# Binding a small protease inhibitor along its strands

A surface made of β-strands poses a mixed chemical problem. An exposed strand edge offers backbone hydrogen bonds, while the neighbouring face interleaves greasy side chains with polar ones that are costly to pull out of water. Here that surface belonged to a protease inhibitor I42 family protein from Paenibacillus, possibly a single domain of it, and the binder was an 83-residue minibinder.

Target: MNVNLINIETGKSFEITLNENTSTGYSWSYVTDEKGLSLESEYIKKSKTENEALVGRAHEKVFMFKAMNSGTYILTFNYSQPWDQGQKAAETKVYTVKIVKSYIKSCEQS

Starting binder: SEAVLEEEISEEEFLEAIMEVLGRIYRSVLNGEDSYERAVARAYRLYDAVPPVLSDKVRRIVRRAIDIIVAAMRKLDREREGQ

In silico complex, binder last:
């Protein structure tokens, strides 16, 4: 069983890259606690070749988050159609994000 | 600056993460930072975040934990209405 875990210090950023094909009407969205994780950027990487783009609008979608506050947070991505937000997502990806303070060490070490 | 995306954690560690999040949701209502209705919606969204590969036991534990926290938040909300 695989559960995705991200360990990161406050003030640092990380990227999540997900495959997206907009020709199908599906796109990625996310849900998280904004006190812990703040979206810094969201962009599309170009396809490796233009021929892959002709087959469909497949590309890599990138989400960059900044770790704001220490603690444990859940970051959930849903692959769904924008007009059908109440329906079950076609794909869901979940990350557990553990954020620790970025000083020399925690106040308690053991 | 890339985080480790494929580090495995146990079902127990995932449950601990869920409990920490539910505790934060509860405190948001206690402290007046979030409304009861929004906090309940946030709590139930955690159930939808449970990966399908996790055991039925884990899914049941998460649902029960959510129900407990929702009941506790309802009690707080009722106490405010009694003012």
């Amino acid at each position: 069983m695989n559960v995705n875990l991200i360990n990161i210090e406050t003030g640092k950023s990380f990227e999540i890259t997900l495959n997206e094909n907009t020709s199908t009407g599906y796109s990625w969205s996310y849900v998280t606690d904004e006190k812990g994780l703040s979206l810094e950027s969201e962009y599309i990487k170009k396809s490796k070749t233009e021929n892959e783009a002709l087959v469909g609008r497949a590309h890599e979608k990138v989400f960059m988050f900044k770790a704001m506050n220490s603690g444990t947070y859940i970051l959930t991505f849903n692959y769904s159609q924008p007009w059908d937000q109440g329906q079950k997502a076609a794909e869901t990806k979940v990350y557990t994000v553990k954020i620790v303070k970025s000083y020399i060490k925690s106040c308690e070490q053991s | 600056s890339e985080a480790v995306l494929e580090e495995e954690i146990s079902e127990e560690e995932f449950l601990e993460a869920i409990m920490e999040v539910l505790g934060r949701i509860y405190r948001s209502v206690l402290n007046g930072e979030d409304s009861y209705e929004r906090a309940v919606a946030r709590a139930y969204r955690l159930y939808d975040a449970v990966p399908p590969v996790l055991s039925d036991k884990v899914r049941r534990i998460v649902r029960r934990a959510i129900d407990i926290i929702v009941a506790a938040m309802r009690k707080l909300d009722r106490e405010r209405e009694g003012q």

All structures were computed, and each edit's effect was inferred from those predictions rather than measured. Each mutant was built on the best design so far and compared with it. Edits always refer to the binder.

## The binder's strand and first helix

V4D sent computed binding down. Binder V4, in the strand, had only grazed target L5 and I6, and the mutant could not be placed reliably. Such slight contacts did not explain the loss.

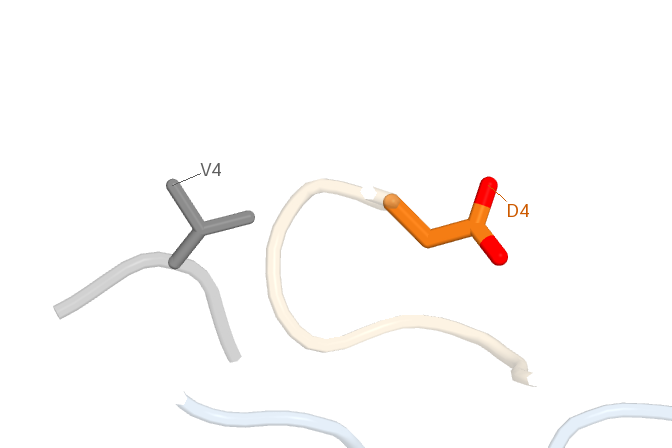
V4D laid onto the earlier pose, with the old side chain gray and the new one orange; target residues, blue in these close-ups, are too distant to be drawn here. In every panel, a dashed line is a polar contact in that particular model; the text follows the consensus of the predictions, so the two can differ.

S28R brought a large predicted gain. The serine, on the first helix, had made no lasting contact, whereas the arginine formed a salt bridge with target D33. Its length and charge probably suited this acidic loop residue, even though it came near the positive target K35 and binder R42 lost its own bridge to D33. This mutant became the best design so far.

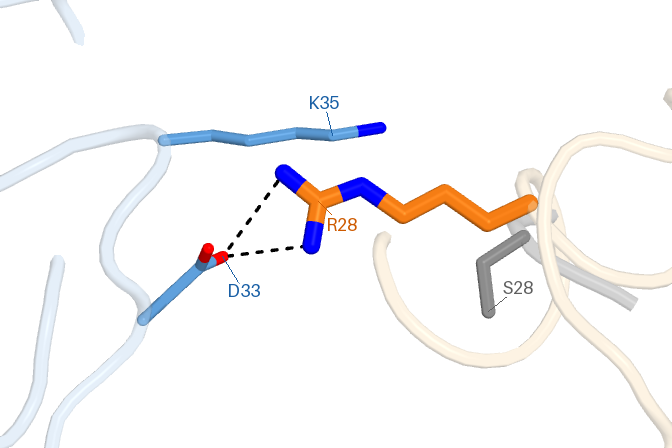
S28R with target D33 and K35.

E7Q was predicted to be neutral. Both residues hydrogen-bonded to target L5 backbone to backbone, which needs no side-chain charge. Binder E6 picked up contacts with target Y95, but the edit was not kept.

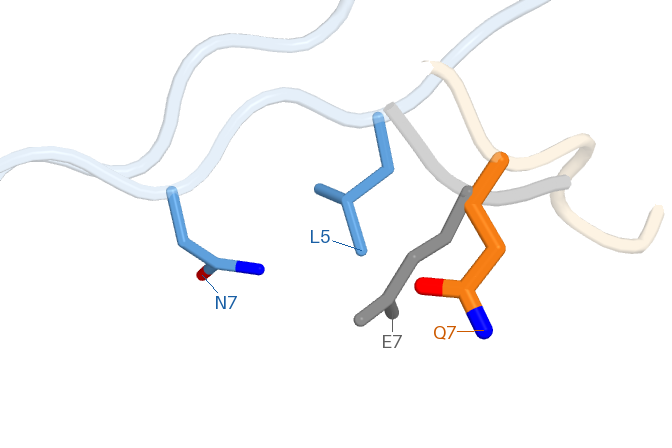
E7Q with target L5 and N7.

V4D/E7Q/A49S left computed binding about level. In this comparison binder V4 had rested against target F14, and D4 made a backbone hydrogen bond with target N7. Q7 stayed paired with target L5, while position 49, on the second helix, traded packing on target V94 for packing and a backbone hydrogen bond at T76. Aspartate at position 4 was thus tolerated in this company, though no single edit could be credited and none was kept.

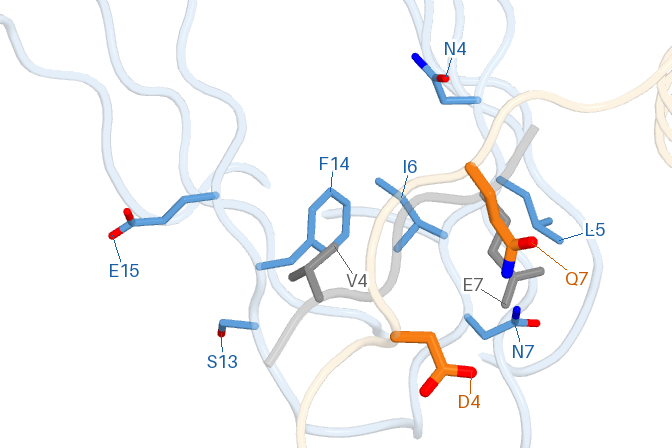
E7Q and V4D with target N4, L5, I6, N7, S13, F14 and E15.

With F14N, computed binding fell steeply and no dependable pose remained. Binder F14, on the first helix, had packed against target V3. A small polar amide was probably a poor replacement for a large hydrophobic group there.

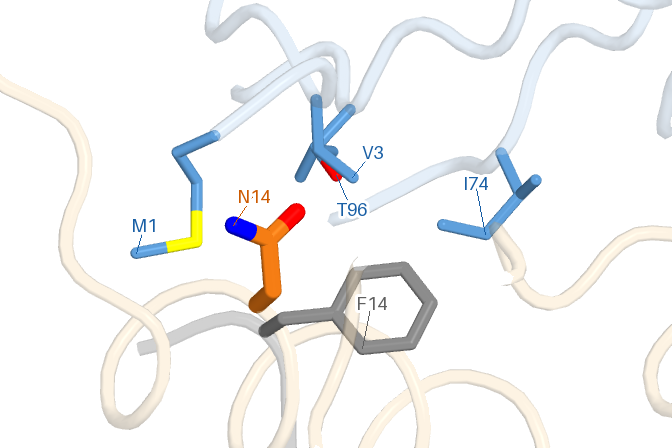
F14N laid onto the earlier pose, with target M1, V3, I74 and T96.

## Around the target's loops

E33R made no real predicted difference. Binder E33, in a loop, had only brushed target K35, and the arginine put a like charge nearby. Reversing the charge may have mattered little because water could screen such a peripheral pair.

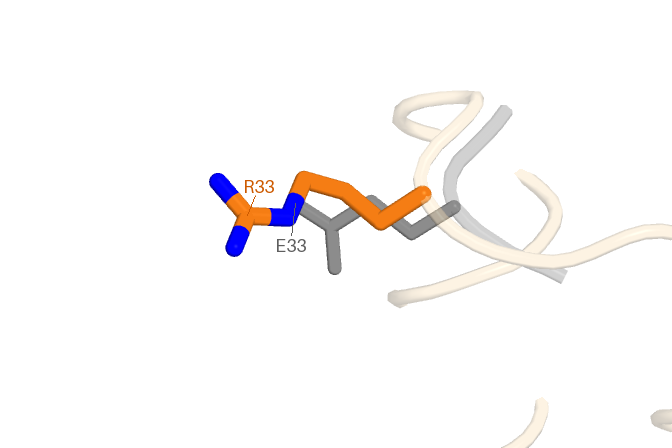
E33R, with no target residue near enough to be drawn.

E7D/E8R/R24W was predicted to be strongly deleterious, and its pose was uncertain. Binder E7 had paired with target L5, and E8 had skimmed M1, V3 and N4. Binder R24 had done more, forming a salt bridge with target D33, hydrogen-bonding to the T72 backbone and packing on Y73. Tryptophan cannot supply that charge, making R24W a plausible cause, although this mutant could not separate the edits.

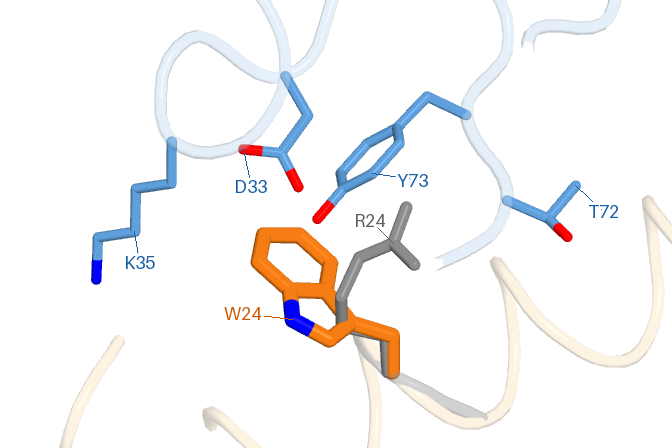
R24W laid onto the earlier pose, with target D33, K35, T72 and Y73.

## The target's N-terminal segment

For F14L/P52A/K75I, computed binding held steady. Binder L14 packed on target V3 as the phenylalanine had, A52 just reached target T92, and position 75 made no consistent contact before or after. Nearby, binder V53 gained packing on target V3 and V94, while P51 and L54 lost their contacts with V3 and M1, respectively. Set beside F14N, this suggested that position 14 needed hydrophobic bulk more than an aromatic ring.

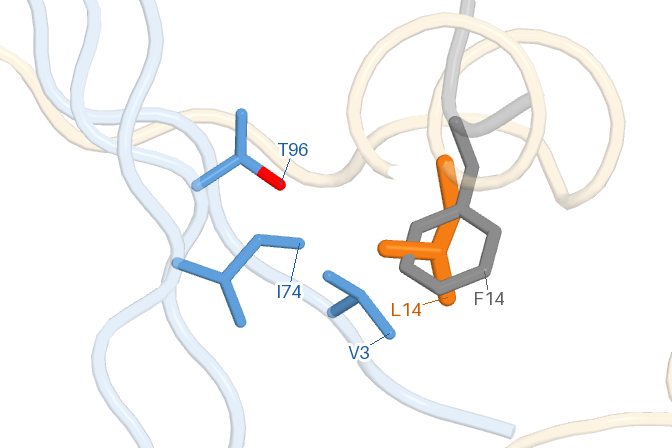
F14L with target V3, I74 and T96.

E11R came out neutral in the prediction. Binder E11 had packed on target M1, which the arginine only grazed, and binder I9 gained packing on target T96. With no charge pairing seen at position 11, either sign seemed acceptable.

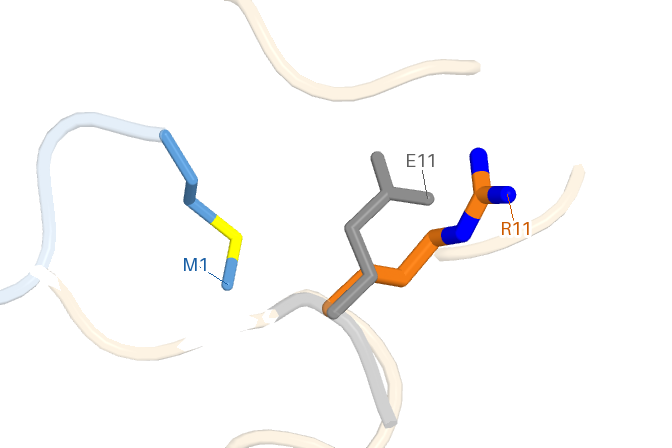
E11R with target M1.

I9W/V21M/A49V produced a large predicted loss, with no reliable placement. Binder I9 had hydrogen-bonded to the backbone of target V3 and packed on V3 and L5. Binder V21 had lain loosely by target T72, Y73 and I74, and A49 against V94. Every replacement was larger, so crowding was a reasonable guess, but the responsible position remained unknown.

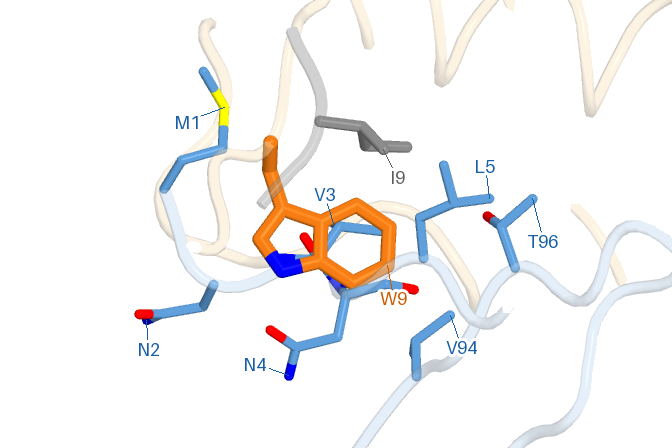
I9W laid onto the earlier pose, with target M1, N2, V3, N4, L5, V94 and T96.

E8S had no appreciable effect on computed binding. The glutamate had made glancing contacts with target M1, V3 and N4, while the serine packed on N2. This loop position apparently did not depend on a long acidic side chain.

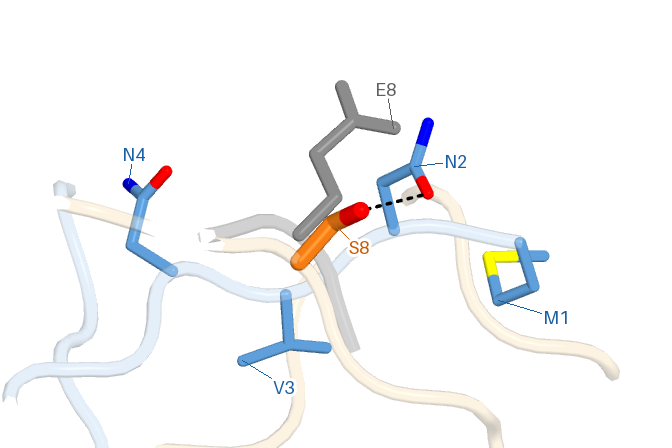
E8S with target M1, N2, V3 and N4.

E7I was likewise predicted to be neutral. The backbone bond to target L5 survived, as it had with glutamine. Charged, polar and hydrophobic residues had now all served here, suggesting that the main chain did the work. The best design so far still carried only S28R.

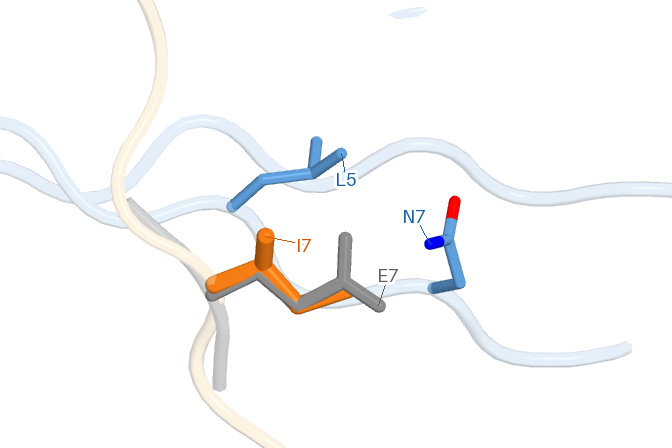
E7I with target L5 and N7.

## The patch around target D33 and T72

E20L/R24Y/V53H drove computed binding far down and left the pose unresolved. Binder E20 had hydrogen-bonded to both the side chain and backbone of target T72, which a leucine side chain cannot do. Tyrosine removed the charge with which binder R24 had engaged target D33, and histidine replaced a valine that packed on target N2. Losing these polar links was a likely cause, though the edits' shares were unclear.

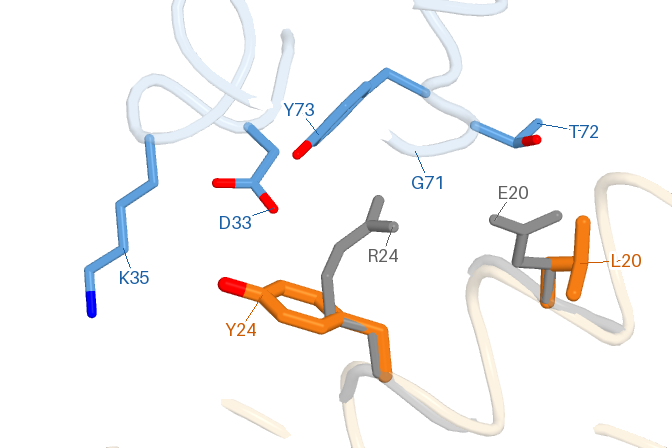
R24Y and E20L laid onto the earlier pose, with target D33, K35, G71, T72 and Y73.

R24N alone gave a large predicted loss. The short, neutral asparagine retained none of the arginine's contacts with target D33, T72 and Y73. Binder R42 regained its bridge to D33 and V21 packed on T72, but neither made up the difference. Position 24 seemed to need both reach and positive charge, consistent with the losses in the tryptophan and tyrosine mutants.

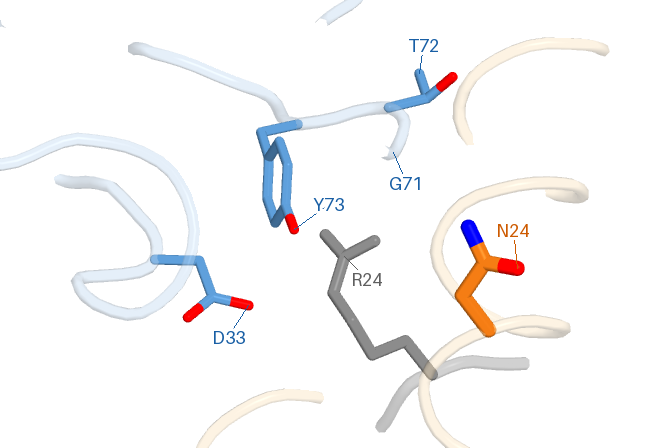
R24N with target D33, G71, T72 and Y73.

R24N/R28Y/R45H was also predicted to be strongly deleterious. Binder N24 scarcely reached target T72. Y28 hydrogen-bonded to target D33 and packed on D33 and K35, but offered no salt bridge, while H45 kept the arginine's packing on target V31. Since R24N had caused a large drop by itself, the other edits could not be judged, except that they did not rescue it.

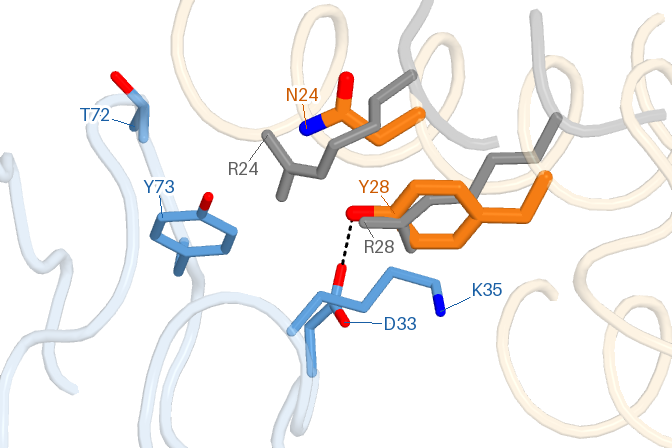
R28Y and R24N with target D33, K35, T72 and Y73.

## The strand edge and sheet face

With E6G/A17S/A49S, computed binding went up. Binder E6 had loosely touched target L5, I6, I16 and Y95, whereas G6 made a backbone hydrogen bond with L5. S17 lightly contacted target I74 and K98 as well as the alanine's neighbours, T72 and T96, and position 49 again shifted from target V94 to T76. Elsewhere, binder F14 gained packing on target M1 and I74, and E8 on N2, while P51 and L54 lost theirs on V3 and M1.

Glycine's flexibility may have eased strand pairing, and serine may have suited the threonine-rich face. No edit was isolated, however, and A49S had also appeared in a neutral mutant. All three were carried forward.

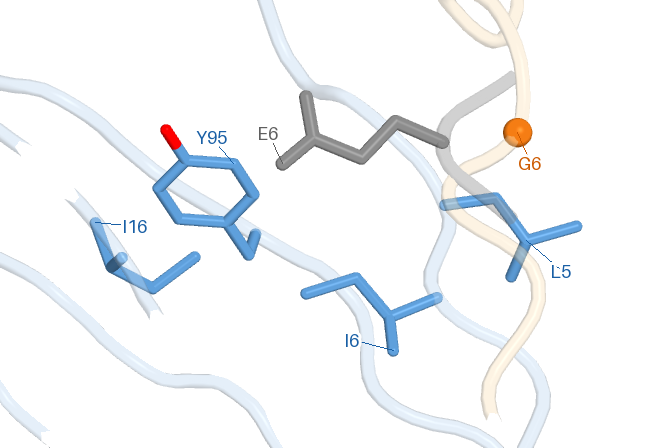
E6G with target L5, I6, I16 and Y95.

## What this target wants

The best design overall was E6G/A17S/S28R/A49S. It had a confidently modelled interface and far better predicted binding than the start.

Final binder: SEAVLGEEISEEEFLESIMEVLGRIYRRVLNGEDSYERAVARAYRLYDSVPPVLSDKVRRIVRRAIDIIVAAMRKLDREREGQ

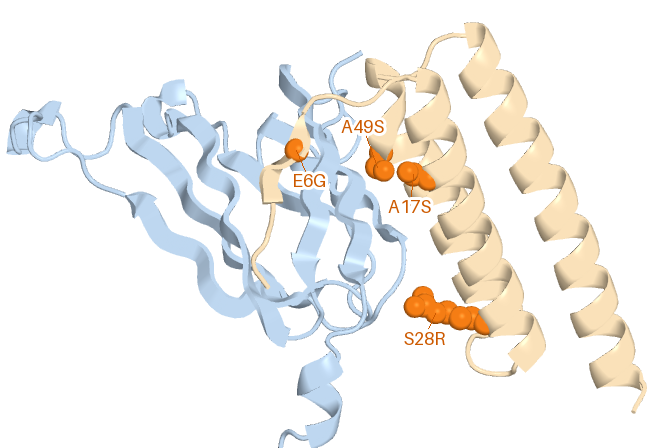
The final complex, with the target pale blue, the binder pale orange and the side chains that differ from the start as orange spheres.

The predictions favored arginines at binder positions 24 and 28, both pairing with target D33. These had the clearest support from single edits. Beside them, binder E20 hydrogen-bonded to target T72 and formed a salt bridge with K98 in the final model, although it was never tested alone.

They also favored a sizeable hydrophobic residue at binder position 14, where the final phenylalanine met target M1, V3, I74 and V94. Binder I18, V21, L46, V50 and V53 completed that nonpolar patch. Along the strand edge, binder positions 6, 7 and 9 paired with target L5 and V3 through the backbone, and positions 7, 8 and 11 tolerated varied side chains. Glycine at 6 and serines at 17 and 49 were favored as a set.

The predictions argued against replacing binder R24 with a neutral residue, putting a small polar group at 14, introducing aspartate at 4 on its own, or enlarging positions 9, 21 and 49 together.